# Substitutions in a minibinder against a yeast glutaredoxin-like protein

A phenylalanine in a loop of the target, a glutaredoxin-like protein from Saccharomycetales, lies against two helices of a 92-residue minibinder.

Target sequence: MRISQYLLKSVTFYTRPQCGLCGTAKTNLMAAGKTVPFDYKEVNIDEPENKEFYDLYAFDVPVMKFEDGSSEKIVMHRITTEQAIETLNSL

Starting design: SESERLIKIIILKIAIVLKLLAIALDPNASPEEKEKLIKQIQQNMDDAYEALYALKDIPESEKVRIVKEFRRRVKRIVYRDVLGVDDELANQ

Computed backbone of the complex, before any changes:
């Protein structure tokens, strides 16, 4: 049975091209997924269809929205692998 | 030194952000010009943040505080004064 098919936890990663902080945060977040699995969603805020998220987060990327269906936590700019694991476990 | 190099980058990028803000505040700037200037502001802010976070002699909590405050101030000017959107979006 694949655990990823039944994940209740997700992380939406709001990002844009040519963003050094975004690249580092994504690397650390994906490493946390090896310890606490989650469904990964990526939103490029510079795409025209994502204007809503551009208006919200253009000055805040990377923005990581952690969810489990009933609660959410938002972390902005930087995250360590340890912090991501802790955030996932705290949902 | 590496710290001196990073500090010079931070100072340069902040100075560029301030210049770009002044240009974007020109009431004669077109919406297209404003959009282009805003993207340049964002990139230079990202560059300054990356350099700040690379400094080793500043506590991480202080870096986070500085970044949040600078982001908040620039976001407010851009949304309220450059784009003319309401205070709710500007204050997010």

This residue, target Phe59, is surrounded by side chains from binder helices 2 and 3, while target Arg16, Asp60 and Arg78 form salt bridges with the binder. All structures and binding effects described here come from calculation rather than experiment. Each mutant of the binder is compared with the template, meaning the best design up to that point.

## 1. R71V and Y79W

In helix 3, Arg71 forms a salt bridge with target Asp60, Tyr79 hydrogen-bonds to the backbone of target Asp55, and both lie against target Phe59. Replacing them is predicted to be tolerated, with no real gain, so the template stands. Val71 keeps the Phe59 contact, while Trp79 only grazes the target. Neither polar link appears essential here, although the substitutions could offset each other.

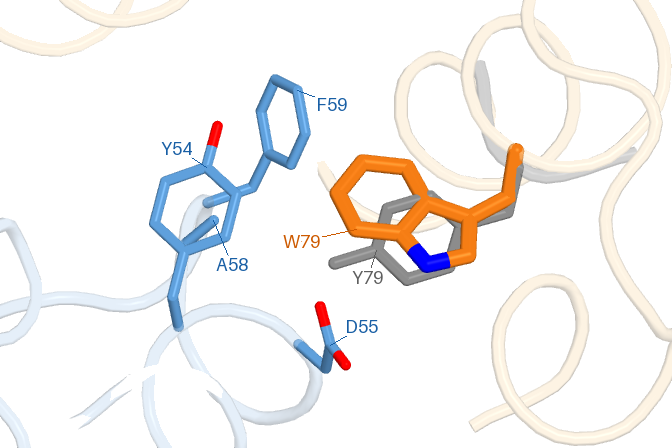
Y79W near target Tyr54, Asp55, Ala58 and Phe59, with the old side chain gray, the new one orange and target residues blue. Dashes in these pictures mark polar contacts in a single prediction; the text follows the consensus of the predictions, so the two can differ.

## 2. E60R and K75E

Two charges in helix 3 are reversed: Glu60 pairs with target Arg78, and Lys75 with target Asp60. The mutant scores below the template and is discarded. It cannot be placed reliably on the target, plausibly because both salt bridges become pairs of like charges.

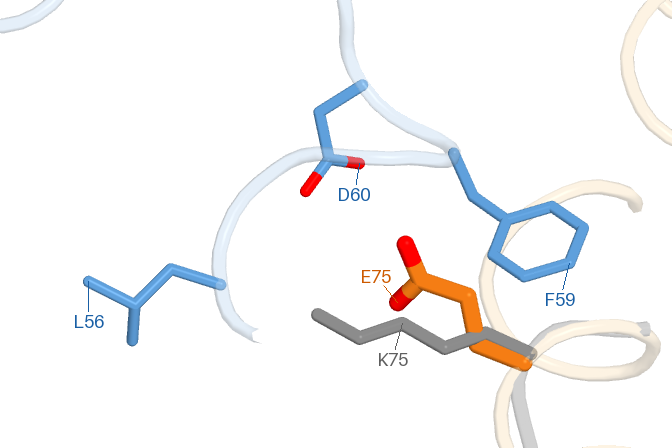
K75E laid onto the template's pose, with target Leu56, Phe59 and Asp60.

## 3. E60R and K75L

The same reversal opposite target Arg78 now accompanies a leucine in place of Lys75, which touches target Phe59 as well as Asp60. Predicted affinity is lower, and the template is retained. The binding geometry is again uncertain. Suspicion falls on the shared E60R, but neither mutant isolates it.

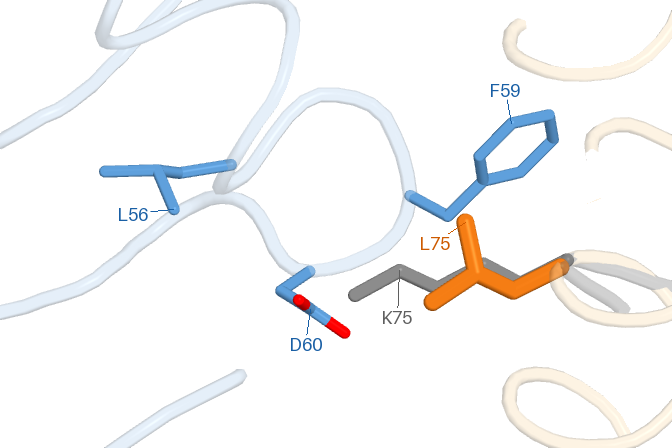
K75L superimposed on the template's pose, beside target Leu56, Phe59 and Asp60.

## 4. D26N and D46Q

Binder Asp26 sits in a loop without lasting target contact, whereas binder Asp46, in helix 2, forms a salt bridge with target Arg16. Exchanging both for amides is predicted to stabilize the complex, and this mutant becomes the template. Asn26 stays off the interface, and Gln46 rests on target Leu21. Binder Gln42 now hydrogen-bonds to target Arg16, and binder Glu50 to the backbone of target Gly20. This rearrangement may outweigh the lost salt bridge, though Asn26 could contribute indirectly.

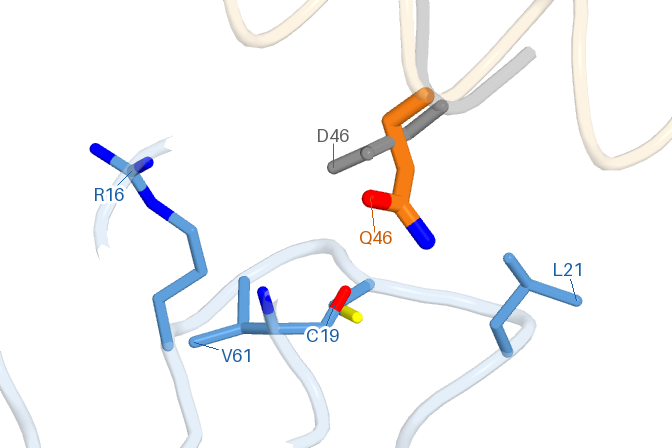
D46Q among target Arg16, Cys19, Leu21 and Val61.

## 5. E60A

Alanine removes the helix 3 carboxylate that pairs with target Arg78. The change is predicted to be damaging and is not kept. Ala60 makes no lasting contact, suggesting that the salt bridge is useful, in agreement with both E60R mutants.

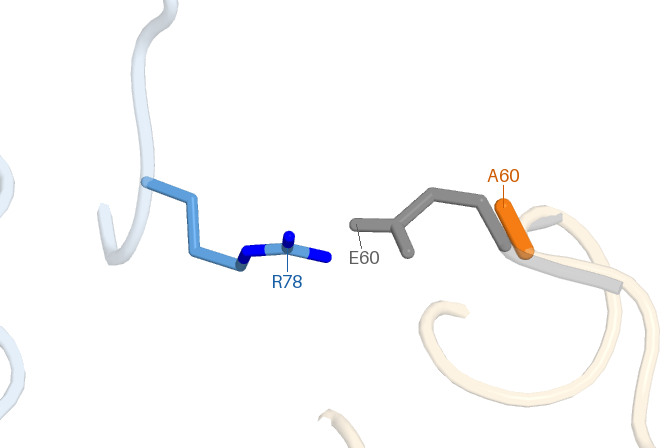
E60A opposite target Arg78.

## 6. K39R and V78T

Lys39 in helix 2 brushes target Arg16 and Tyr54, and Val78 in helix 3 lies against target Phe59. The double mutant scores above the template and replaces it. Arg39 packs against target Arg16 despite their like charges and hydrogen-bonds to the backbone of target Pro17, while Thr78 preserves the Phe59 contact. Binder Tyr53 gains a hydrogen bond to target His77, and binder Lys75 loses its salt bridge. Arginine's reach may help, but the credit cannot be divided.

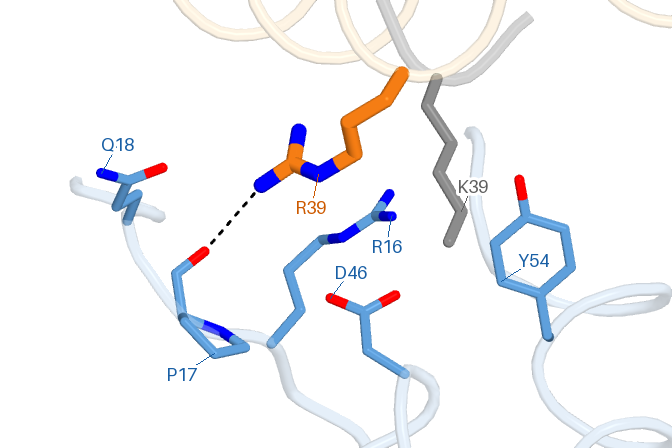
K39R with target Arg16, Pro17, Gln18, Asp46 and Tyr54.

## 7. V64E

Val64, in helix 3, has no persistent contact with the target. With glutamate there, predicted affinity is higher, and the substitution is carried forward. Glu64 only skims target His77 and Arg78; binder Tyr79 gains packing against target Asp55, and the Tyr53 hydrogen bond disappears. These contacts explain little, though a long polar side chain may suit this position better than valine.

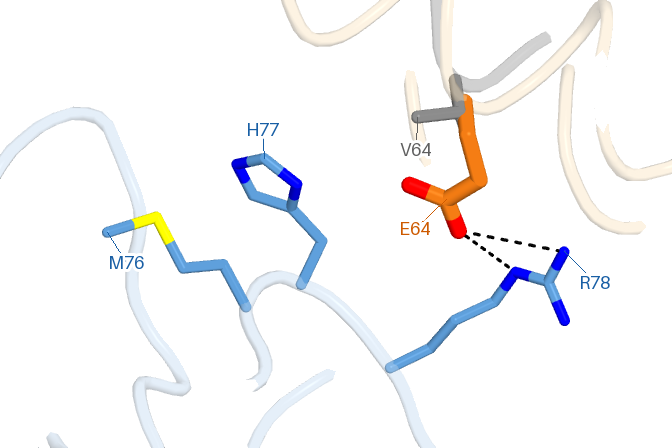
V64E near target Met76, His77 and Arg78.

## 8. E50T

From helix 2, Glu50 packs against target Gly20 and Leu21 and hydrogen-bonds to their backbone. Threonine is predicted to destabilize the complex, so glutamate stays. Thr50 hardly reaches Leu21. These target residues begin a helix, where free backbone NH groups welcome a carboxylate, and threonine is probably too short to cap them.

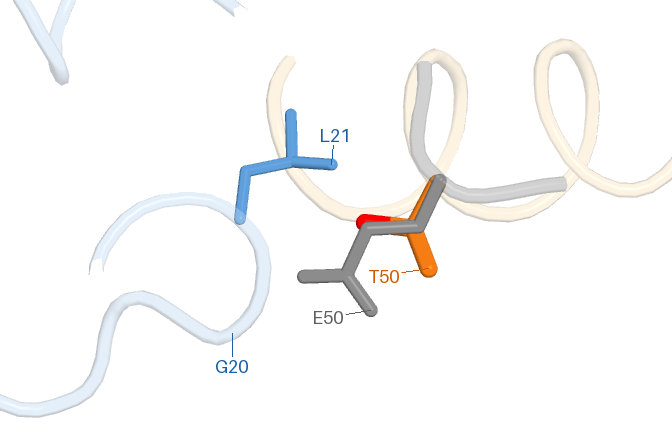
E50T beside target Gly20 and Leu21.

## 9. Y79F

This substitution removes the hydroxyl from Tyr79, which hydrogen-bonds to the backbone of target Asp55 and packs against that residue and target Phe59. The mutant scores level with the template, which is retained. Phe79 keeps the packing, and binder Lys75 takes up a hydrogen bond to the Asp55 backbone. The ring seems to matter more than its hydroxyl.

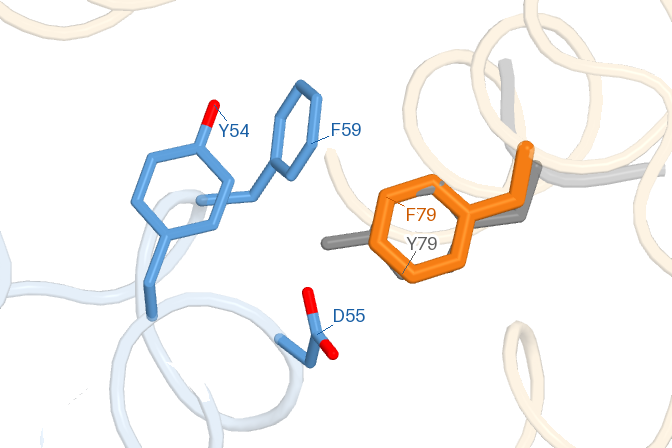
Y79F with target Tyr54, Asp55 and Phe59.

## 10. Q46M

Gln46, resting on target Leu21, gives way to a nonpolar side chain of similar length. The mutant scores below the template and is set aside. Met46 packs against target Cys19 instead. Binder Arg39 gains a salt bridge with target Asp46, while binder Tyr79 loses its packing on target Asp55. An amide may fit this partly polar patch better.

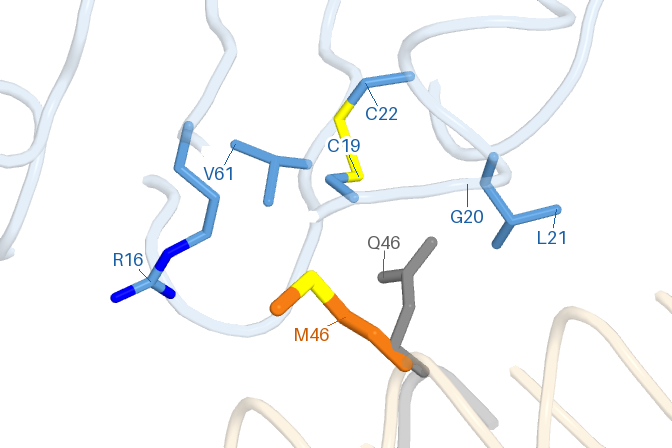
Q46M amid target Arg16, Cys19, Gly20, Leu21 and Val61.

## 11. Q46D and T78V

Gln46, against target Leu21, and Thr78, against target Phe59, revert to their starting identities. Predicted affinity is much lower, and both reversions are rejected. Binder Asp46 regains its salt bridge with target Arg16, but binder Gln42 loses its hydrogen bond to that arginine, and binder Glu50 its bond to the target Leu21 backbone. Val78 still touches Phe59. Aspartate may disturb the surrounding polar network, although loss of the threonine could also count.

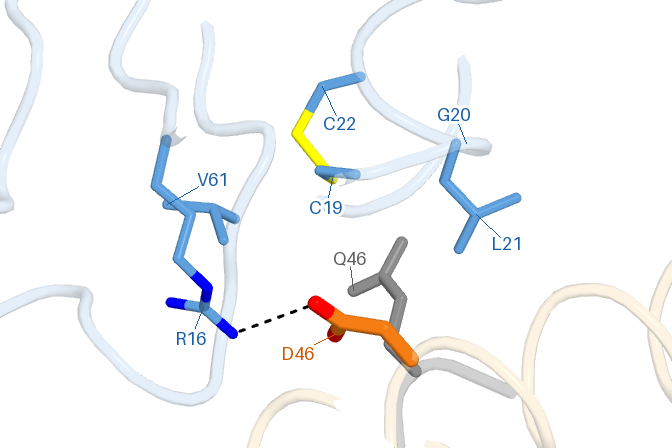
Q46D with target Arg16, Cys19, Gly20, Leu21 and Val61.

## 12. R71W

Tryptophan replaces Arg71, which packs against target Asp60 and forms a salt bridge with it. The substitution is predicted to be severely damaging and is dropped. Trp71 lies on target Phe59, binder Lys75 takes over the salt bridge, and binder Tyr53 leaves target His77. Since valine was tolerated in mutant 1, albeit with Y79W on an earlier template, bulk is a likelier cause than lost charge alone.

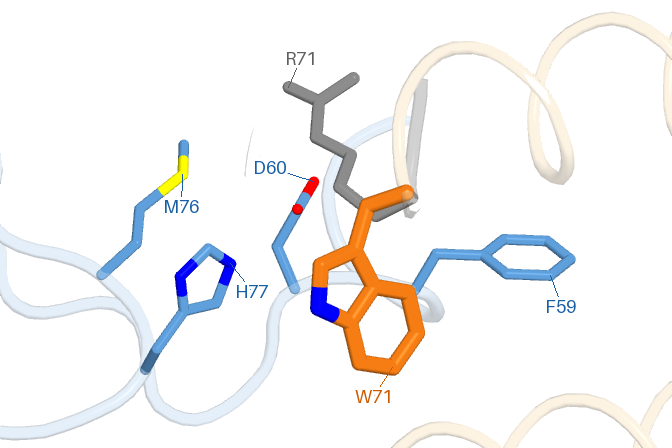
R71W near target Phe59, Asp60, Met76 and His77.

## 13. Y79D and L89P

Tyr79 contacts target Asp55 and Phe59, and Leu89 in helix 4 also lies against Asp55. This pair is predicted to destabilize the complex greatly, leaving the template unchanged. Neither new residue holds a target contact. Aspartate puts negative charge near Asp55 in place of a ring, and proline may distort helix 4; either could be responsible.

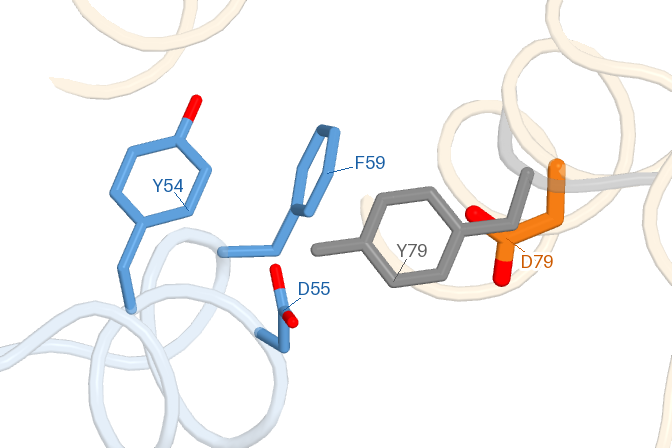
Y79D beside target Tyr54, Asp55 and Phe59.

## 14. Y53F and E64R

Tyr53 in helix 2 packs against target Leu21, His77 and Arg78, while Glu64 only skims the latter two. Together the substitutions are predicted to be advantageous, and they enter the template. Phe53 keeps the His77 and Arg78 contacts. Arg64 packs against target Arg78 and hydrogen-bonds to target Gln83 and to the backbone of target Met76 and Arg78. These bonds may outweigh the repulsion between arginines, though Phe53 may share the credit. As both glutamate and arginine appear in improved designs, reach at position 64 seems more important than charge.

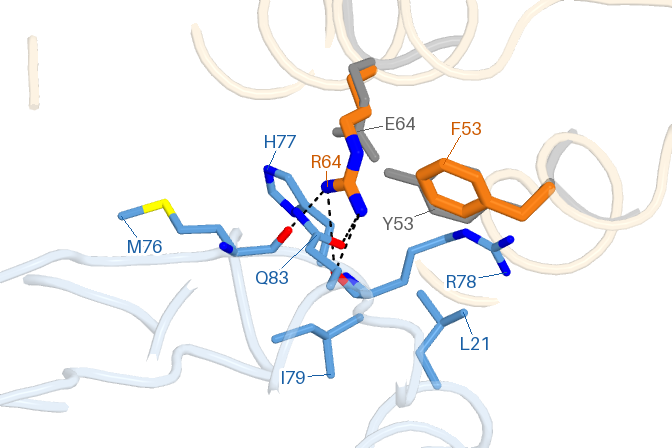
E64R and Y53F with target Leu21, Met76, His77, Arg78 and Gln83.

## 15. Q42K and Q46I

In helix 2, Gln42 hydrogen-bonds to target Arg16 and Tyr54 and packs against target Ala58 and Phe59. Gln46 by now hydrogen-bonds to the backbone of target Val61. The mutant scores far below the template and is not adopted. No dependable binding geometry emerges. Lysine would bring positive charge near Arg16, and isoleucine has no side-chain group for hydrogen bonding, so both are plausible causes.

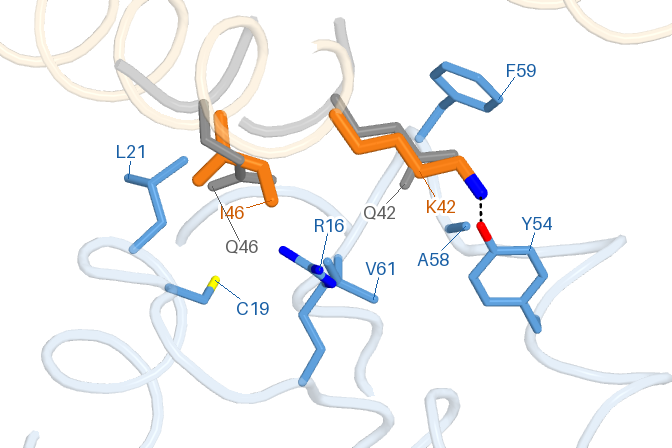
Q42K and Q46I with target Arg16, Leu21, Tyr54, Ala58, Phe59 and Val61.

## 16. Q42A

Alanine alone replaces Gln42, the partner of target Arg16, Tyr54, Ala58 and Phe59. Predicted affinity is far lower, so glutamine remains. Ala42 retains only the Phe59 contact, and other contacts shift, with binder Arg64 losing its bond to target Gln83. The amide probably helps hold the whole interface in register.

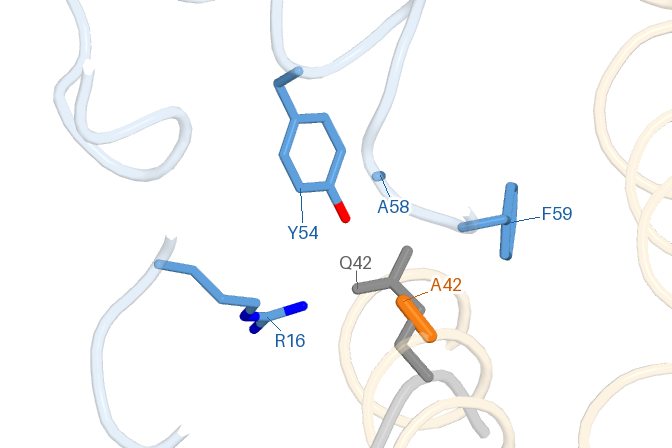
Q42A among target Arg16, Tyr54, Ala58 and Phe59.

## The final design and what the target favors

The best design is mutant 14, which carries D26N, K39R, D46Q, Y53F, V64R and V78T relative to the start. It scores far above the starting design, and its interface is modelled with confidence.

Final design: SESERLIKIIILKIAIVLKLLAIALNPNASPEEKEKLIRQIQQNMQDAYEALFALKDIPESEKRRIVKEFRRRVKRITYRDVLGVDDELANQ

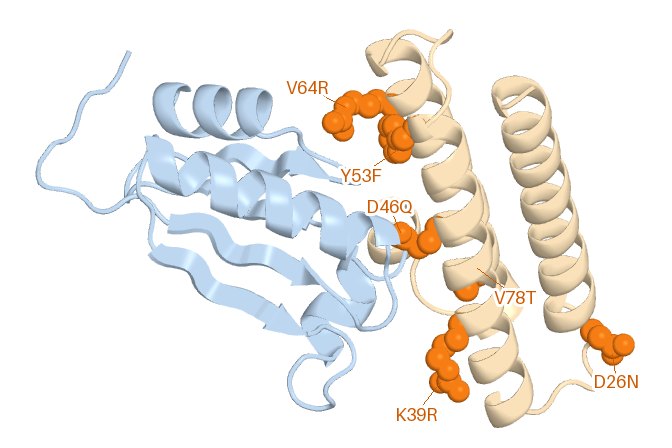
The final complex, with the target pale blue, the binder pale orange and side chains that differ from the start as orange spheres.

The predictions favor a binder that encloses target Phe59, here with Gln42, Met45, Val74, Lys75, Thr78 and Tyr79. Position 79 accepts an aromatic ring with or without a hydroxyl. Along helix 2, they favor glutamine at 42 to link target Arg16 and Tyr54, glutamine at 46 near the target Val61 backbone, and glutamate at 50 to reach target Gly20 and Leu21. Around target His77 and Arg78, the preferred arrangement combines an acid at 60, a ring at 53 and a long polar side chain at 64, best as arginine alongside Phe53. Arginine suits position 71, opposite target Asp60.

The predictions argue against shortening binder residues 42, 50 or 60, placing methionine at 46, or introducing tryptophan at 71. Charge reversal at 60, aspartate at 46 or 79, and proline at 89 are also disfavored, although each was examined only alongside another substitution.